Scientist: The binder covers a mostly helical surface of an acyl carrier protein from Acidimicrobiales, where exposed hydrophobic side chains lie among acidic ones.

The target is: MSDDTFAWVRAQLAGVLGLPEDDIARGSRLADDLDADSIDLIEVVNKAEVAFGIEIPEDDLYDIESVDEFVQLVDARRTDA

The starting minibinder, 82 residues long, is: MKKESRKERRKKFRKKLFKRLEELIEELEEMPDEGSEEVEYYLEEAKSVLKAVEEDEIDDDEVLFYLRYISKDVLKFAAEQQ

A model of the two together, with the target as the first chain:
């Protein structure tokens, strides 16, 4: 697993949510801790698909609760692509 | 303890959808090849969705589908114009 994906995702979440990167950890809960919603996540997902040339199945997104789970999903698609 | 009602959460969510669509439209209007066939197509589509949100004629799921799949194509197009 690449730490690249975490660093990238953290930076994008910080920008989309208007939070400092330091407030975002692997264990952060997207909704409960960061107040992210579906609109915020779609924006980051779309950016990831464009930036990395990958496709992230929407069905996999509904189960994501934490930053680490999101990072793993993106990283898995980067590895398979 | 402050709890948002279901109606208040939906209203807040819809307002956010509207703002995201406005930003998309602004990005398209600022493109160097304004007036091209592709830009005109995306603008008409985005404005139609925005109007449907304003008039409560579109479900949240439909707007999310637009943002998920169609606005990604706009983002790719915008990146290629930079």
């Amino acid at each position: 697993m690449s730490d690249d994906t975490f660093a990238w995702v953290r930076a994008q979440l910080a920008g989309v949510l208007g939070l400092p990167e330091d407030d975002i950890a692997r264990g952060s809960r997207l909704a409960d801790d960061l107040d992210a919603d579906s609109i915020d996540l779609i924006e980051v997902v779309n950016k990831a698909e464009v930036a990395f040339g990958i496709e992230i199945p929407e069905d996999d997104l509904y189960d994501i609760e934490s930053v680490d789970e999101f990072v793993q999903l993106v990283d898995a698609r980067r590895t398979d692509a | 303890m402050k709890k948002e009602s279901r109606k208040e959460r939906r209203k807040k969510f819809r307002k956010k959808l509207f703002k995201r669509l406005e930003e998309l439209i602004e990005e398209l209007e600022e493109m160097p090849d304004e007036g091209s066939e592709e830009v005109e197509y995306y603008l008409e589509e985005a404005k139609s969705v925005l109007k449907a949100v304003e008039e409560d004629e579109i479900d949240d799921d439909e707007v999310l589908f637009y943002l998920r799949y169609i606005s990604k194509d706009v983002l790719k197009f915008a990146a290629e114009q930079q």

How do they meet?

Colleague: Binder helix 1 lies against target Asp37, Ile39, Asp40 and Glu43, while helix 3 runs past target Ile42, Asn46 and Glu49. All structures and binding effects here are inferred by computation, not observed.

Scientist: The first design has L64S and L75F. In helix 3, Leu64 touches target Ser38 and Ile42, and Leu75 touches target Asn46. What happens?

Colleague: The pair is predicted to destabilize the complex. No reliable pose emerges; serine may be too small and polar to cover target Ile42, but either swap could be responsible.

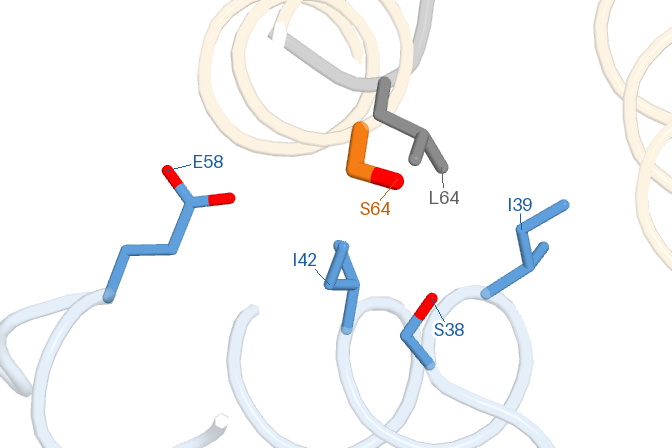
L64S beside target Ser38, Ile39 and Ile42, with the old side chain gray, the new orange and target residues blue. Throughout, dashed lines are the polar contacts of just the one model drawn; the discussion ignores those that don't recur across predictions.

Scientist: What about M1S, L17M, L67I and A78Q? Leu17, in helix 1, rests on target Ile39, and Leu67, in helix 3, grazes target Ile42 and Asn46. The others make no lasting contact.

Colleague: This design is predicted to stabilize the complex and becomes the running best. Binder Met17 still meets target Ile39, while the other new residues have no steady partners. Flexible methionine may fit better, though the contacts don't settle it.

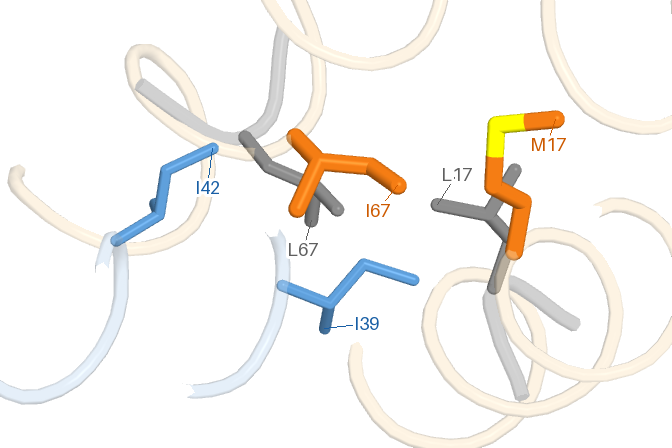
L17M and L67I with target Ile39 and Ile42.

Scientist: Building on that, R68F and K76F in helix 3? Arg68 touches target Ile42, forms a salt bridge with Glu49, and hydrogen-bonds to Asn46 and the Ile56 backbone. Binder Lys76 leans on target Val50.

Colleague: They are predicted to destabilize the complex. Phe68 lies against target Ile42, Val45, Glu58 and Leu61, Phe76 only skims target Val50, and binder Lys72 leaves target Asn46. Bulky rings may disturb how the helix sits.

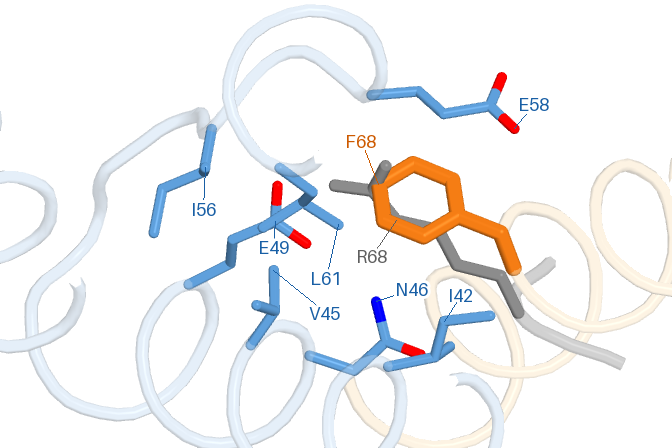
R68F among target Ile42, Val45, Glu49, Glu58 and Leu61.

Scientist: And F13L with R20D in helix 1? Phe13 covers target Asp37 and Ile39; Arg20 touches target Ile39 and pairs with Glu43.

Colleague: The prediction is strong destabilization, with no dependable pose. Aspartate could be repelled by target Glu43, and losing the ring may add to the cost.

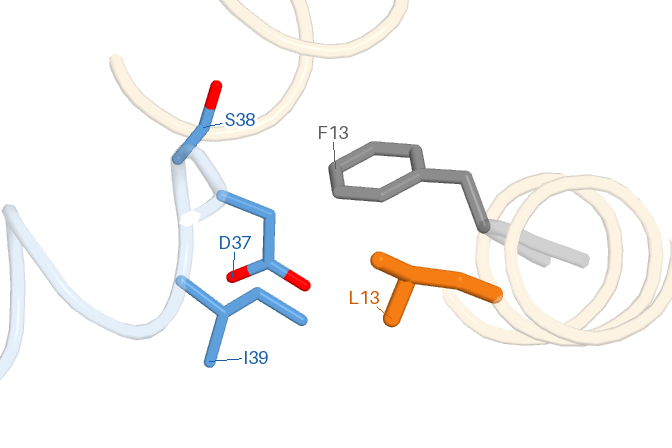
F13L near target Asp37, Ser38 and Ile39.

Scientist: K72I and L75M? Lys72, in helix 3, lies along target Asn46 and salt-bridges to Glu49, while Leu75 contacts target Asn46 and Lys47.

Colleague: These swaps are predicted to destabilize the complex. The binder's placement is uncertain, but isoleucine cannot keep the salt bridge, which is a plausible cause.

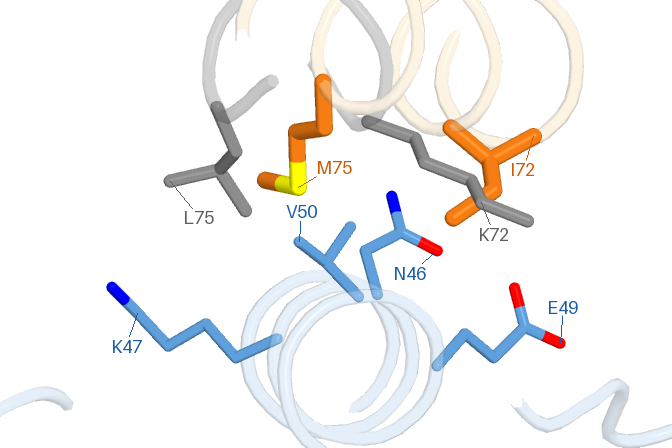
K72I and L75M with target Asn46, Lys47, Glu49 and Val50.

Scientist: Take F13T, K16R, K72H and K76T. Lys16, in helix 1, touches target Ile39 and pairs with Asp37 and Asp40. Binder Phe13, Lys72 and Lys76 have the contacts already described.

Colleague: Together they are predicted to destabilize the complex. Arg16 keeps lysine's partners and binder Leu64 gains target Ile39, but Thr13 loses steady contact, Thr76 hardly reaches target Val50, and His72 hydrogen-bonds to target Glu49. Losing the ring at 13 or the charge at 72 probably matters.

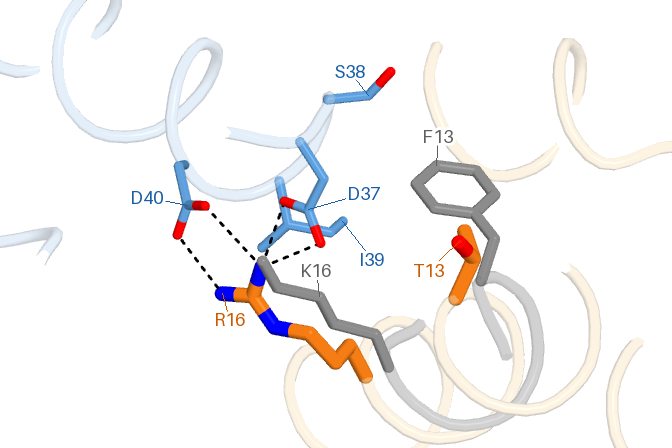
K16R and F13T beside target Asp37, Ile39 and Asp40.

Scientist: How do M17Q and R68A fare? Met17 sits on target Ile39, and Arg68 spans target Ile42, Asn46, Glu49 and Ile56.

Colleague: A large destabilization is predicted, and no pose can be trusted. Polar glutamine may suit target Ile39 poorly, though this design cannot separate the swaps.

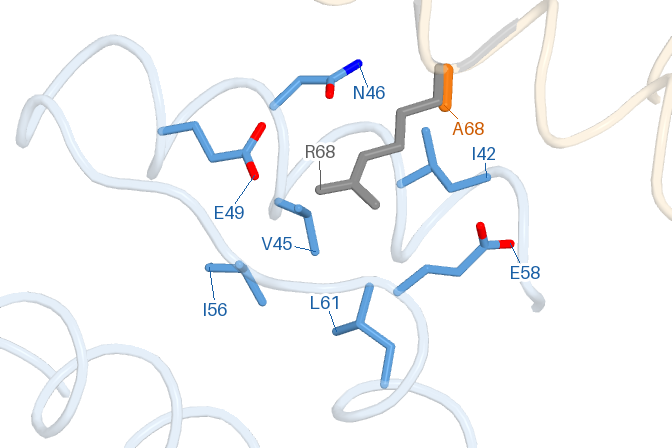
R68A, laid onto the earlier design's pose, near target Ile42, Asn46, Glu49 and Ile56.

Scientist: M17F, R20M, S71G and K76D? Met17 and Arg20 share target Ile39, Arg20 also pairs with target Glu43, Ser71 in helix 3 hydrogen-bonds to target Asn46, and Lys76 meets target Val50.

Colleague: This set is predicted to destabilize the complex greatly, leaving its geometry unresolved. Removing positive charges and adding a negative one likely works against such an acidic surface.

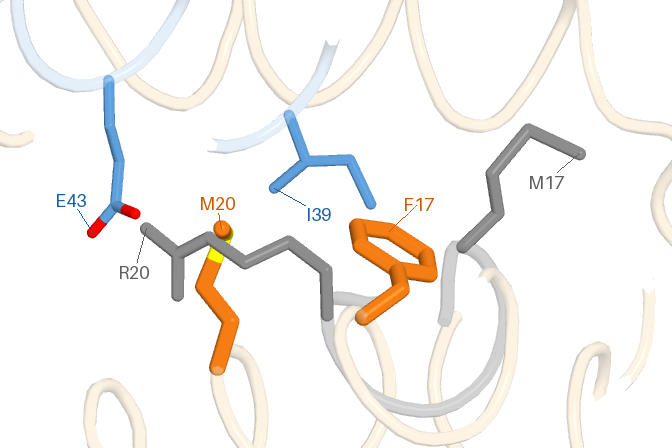
R20M and M17F with target Ile39 and Glu43.

Scientist: What of M17G and K72P, where methionine touches target Ile39 and lysine pairs with target Glu49?

Colleague: The complex is predicted to be severely destabilized, with no credible pose. Glycine offers no side chain for packing and proline interrupts backbone hydrogen bonding, so both helices may suffer.

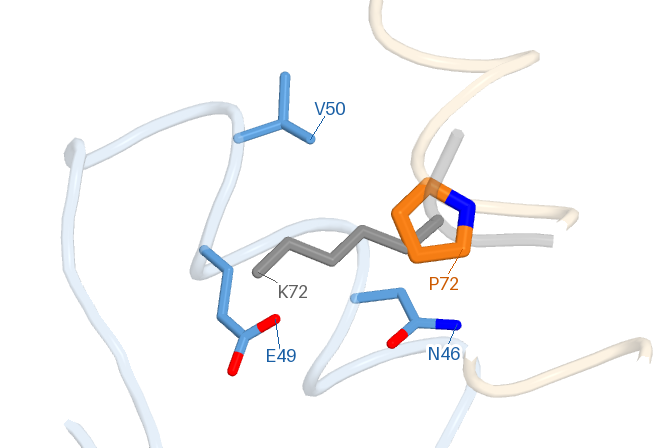
K72P near target Asn46, Glu49 and Val50.

Scientist: And K16R with S71G? Lys16 pairs with target Asp37 and Asp40, and Ser71 hydrogen-bonds to target Asn46.

Colleague: These are predicted to stabilize the complex, and both join the running best. Arg16 retains the salt bridges and the contact with target Ile39, Gly71 just brushes target Asn46, and binder Phe13 comes off target Asp37. Arginine's broad charged group may span the aspartates better, or glycine may let helix 3 settle closer.

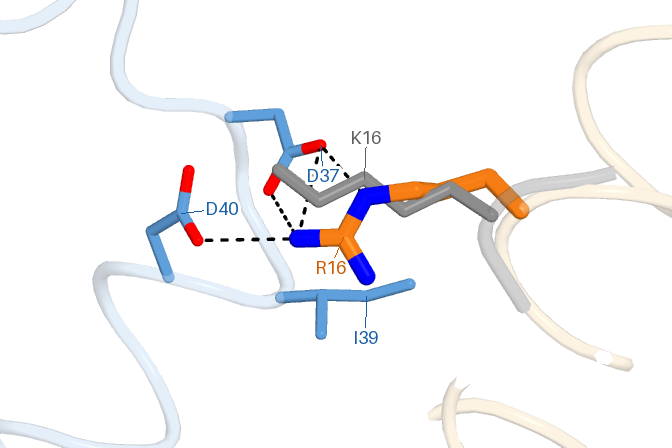
K16R beside target Asp37, Ile39 and Asp40.

Scientist: From there, F13M, R68A and L75A? Phe13 now only grazes target Ser38, Arg68 has its usual partners, and Leu75 covers target Asn46 and Lys47.

Colleague: The design is predicted to destabilize the complex. Met13 and Ala75 make only glancing contacts, and Ala68 keeps just target Ile42. Binder Leu64 gains target Ile39, while Lys72 loses target Asn46. Thinner packing around that asparagine may be the cost.

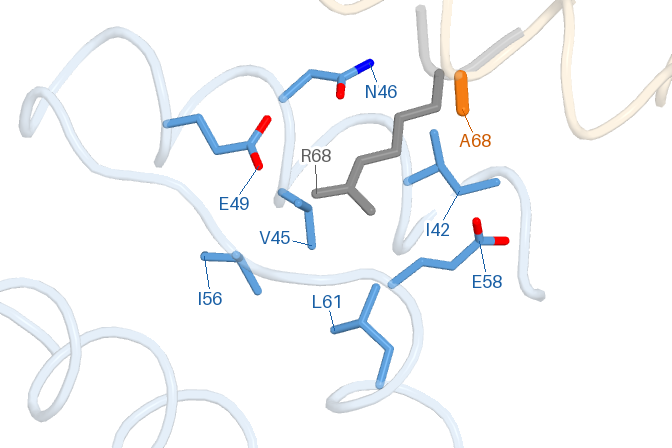
R68A with target Ile42, Asn46, Glu49 and Ile56.

Scientist: K3N, V53L and Y69L fall in helices 1, 2 and 3, respectively. None of the old residues steadily touches the target in the running best. What follows?

Colleague: Stabilization of the complex is predicted, so all three are carried forward. The new residues make no lasting contact either, but binder Leu64 picks up target Ile39 and Lys76 releases target Val50. The effect may be indirect, through how the helices pack together.

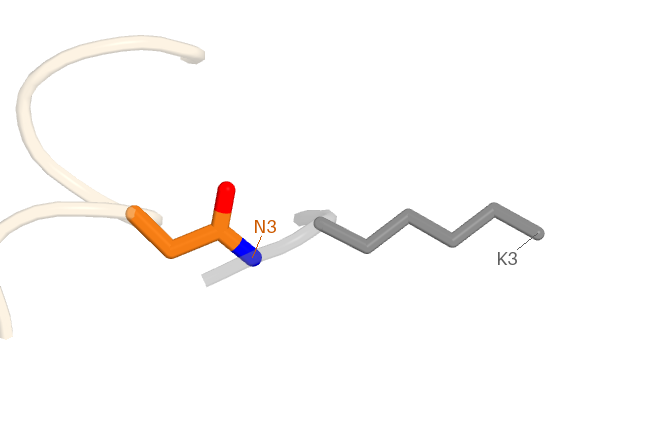
K3N, with the old binder laid onto the new pose and no target residue near enough to draw.

Scientist: R20A and K72R? Arg20 now touches only target Ile39, and Lys72 lies across target Asn46, Glu49 and Val50.

Colleague: They are predicted to destabilize the complex sharply. Ala20 still reaches target Ile39, and Arg72 keeps the salt bridge to target Glu49 but loses the neighboring contacts. That lost packing, or the reduced positive charge, could explain it.

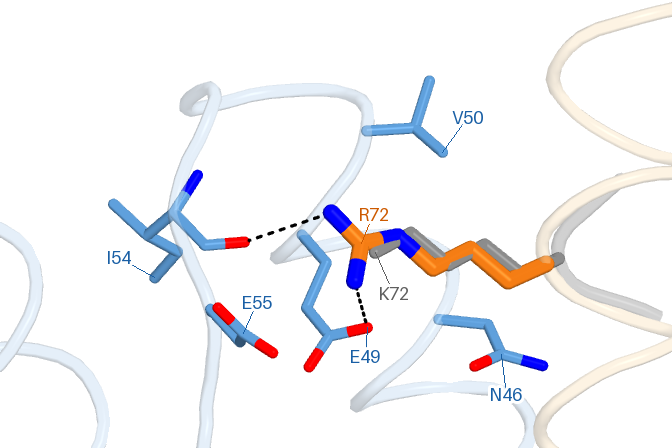
K72R near target Asn46, Glu49 and Val50.

Scientist: What about E62D, R68A and D73N, all in helix 3? Only Arg68 has steady partners: target Ile42, Asn46, Glu49 and Ile56.

Colleague: Predicted stability is essentially unchanged, and the running best stays. Ala68 retains only the hydrogen bond from its backbone to target Asn46. Arginine may contribute less than its contacts suggest, unless the other swaps compensate, perhaps by removing a negative charge.

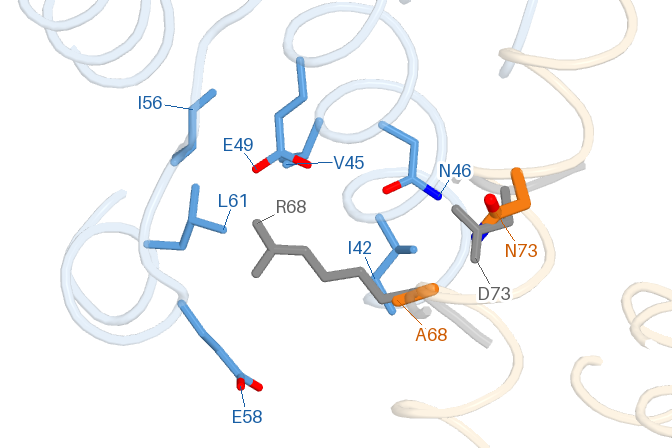
R68A and D73N with target Ile42, Asn46 and Glu49.

Scientist: Consider F13K, L64N, I67M and L75Q. Binder Phe13, Leu64 and Ile67 now all touch target Ile39, Leu64 also meets target Ile42, and Leu75 covers target Asn46 and Lys47.

Colleague: This is predicted to destabilize the complex heavily, and no clear pose results. Polar replacements probably strip away much of the hydrophobic face.

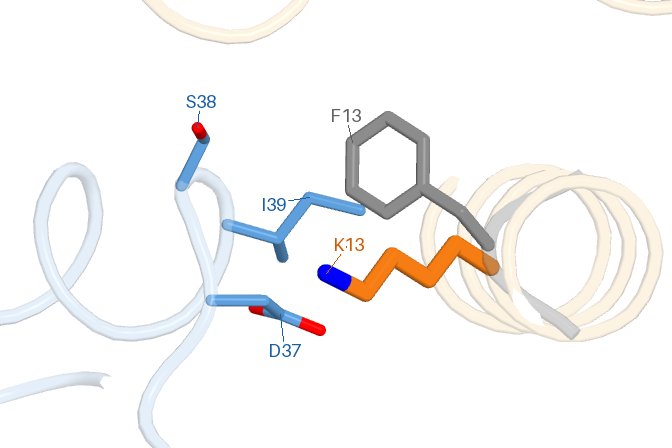
F13K, laid onto the earlier design's pose, beside target Asp37, Ser38 and Ile39.

Scientist: R68W, K72E and L75W? Arg68 and Lys72 both pair with target Glu49, and Leu75 rests on target Asn46 and Lys47.

Colleague: Marked destabilization is predicted. Trp68 contacts target Ile42, Val45, Pro57, Glu58 and Leu61, and Trp75 adds target Val50. But the salt bridges are gone and Glu72 sits near target Glu49, so repulsion likely outweighs the extra packing.

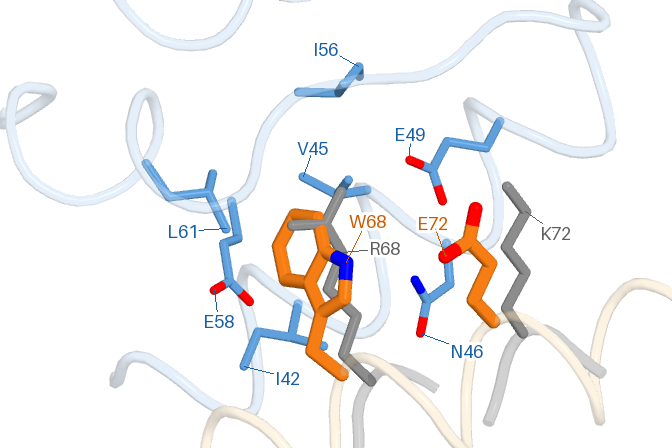
R68W and K72E among target Ile42, Val45, Glu49 and Leu61.

Scientist: And L64P, I67E, G71A and K72V? Leu64 and Ile67 share target Ile39, Gly71 skims target Asn46, and Lys72 pairs with target Glu49.

Colleague: The swaps are predicted to destabilize the complex severely, with no reliable placement. A proline in the helix, an acid by the hydrophobic patch and a missing salt bridge could each contribute.

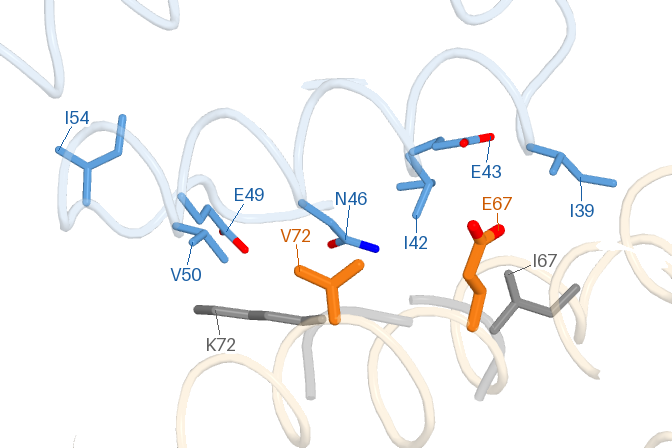
K72V and I67E with target Ile39, Glu43, Asn46 and Glu49.

Scientist: M17Q, E23Q and S48A? Met17 touches target Ile39; binder Glu23 in helix 1 and Ser48 in helix 2 have no steady partners.

Colleague: The complex is predicted to be much destabilized. Gln17 scarcely reaches target Ile39, and binder Leu64 loses it too. That suggests position 17 needs a hydrophobic side chain, although the swap isn't isolated.

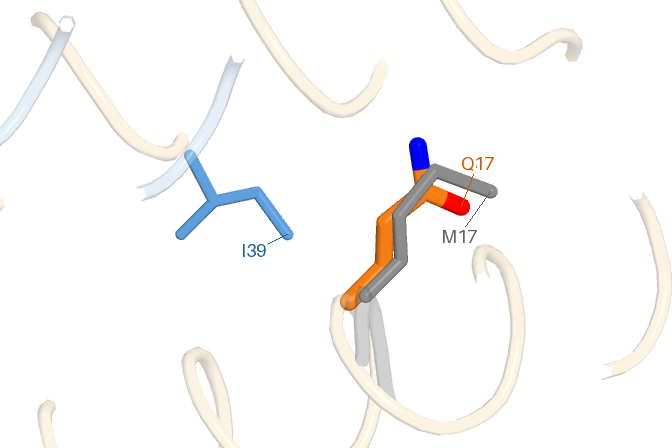
M17Q beside target Ile39.

Scientist: How about K12E, L64I, I67F and R68A? Lys12, in helix 1, grazes target Asp35, Leu64 covers target Ile39 and Ile42, Ile67 meets target Ile39, and Arg68 has its usual partners.

Colleague: They are predicted to destabilize the complex strongly. Glu12 loses contact, Ile64 adds target Ser38, Phe67 shifts to target Glu43, and Ala68 keeps only its backbone bond. Binder Arg20 regains target Glu43, while Lys72 loses target Asn46. Since R68A was tolerated in another combination, the added acid or altered hydrophobic packing seems the likelier cause.

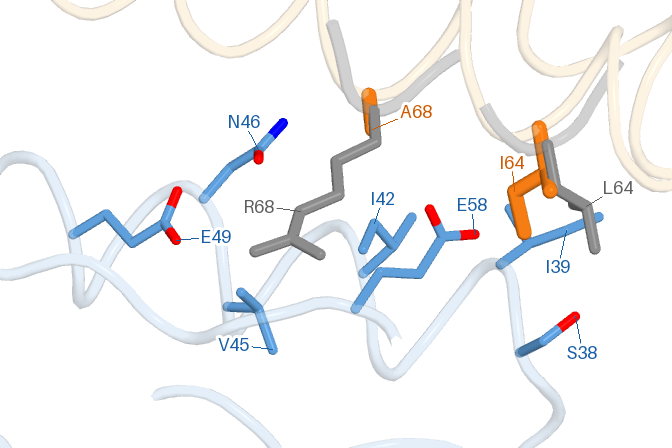
R68A and L64I with target Ser38, Ile39, Ile42 and Asn46.

Scientist: Which design is best overall?

Colleague: The one carrying M1S, K3N, K16R, L17M, V53L, L67I, Y69L, S71G and A78Q. It is predicted to stabilize the complex greatly relative to the start, with a confidently modelled interface.

Its sequence is: SKNESRKERRKKFRKRMFKRLEELIEELEEMPDEGSEEVEYYLEEAKSVLKALEEDEIDDDEVLFYIRLIGKDVLKFQAEQQ

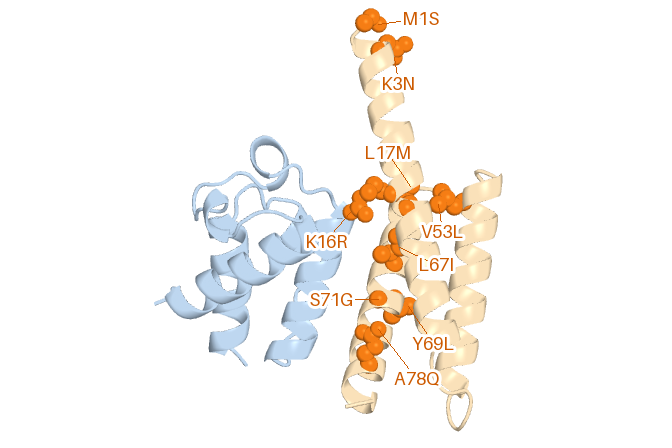
The whole final complex, with the target pale blue, the binder pale orange and side chains that differ from the start as orange spheres.

Scientist: So what does this target want from a binder?

Colleague: The predictions favor a hydrophobic cradle around target Ile39 and Ile42, made from binder Phe13, Met17, Leu64 and Ile67, with Leu75 covering target Asn46 and Lys47. Around it they favor positive charge: binder Arg16 at target Asp37 and Asp40, Arg20 beside the cradle, and Lys72 at target Glu49. Binder Arg68 also reaches that glutamate but appears more replaceable.

They disfavor polar or tiny residues in the cradle, acids facing the target's acids, prolines in helix 3 and aromatic rings at binder position 68. Because every design combines swaps, each of these preferences remains an inference.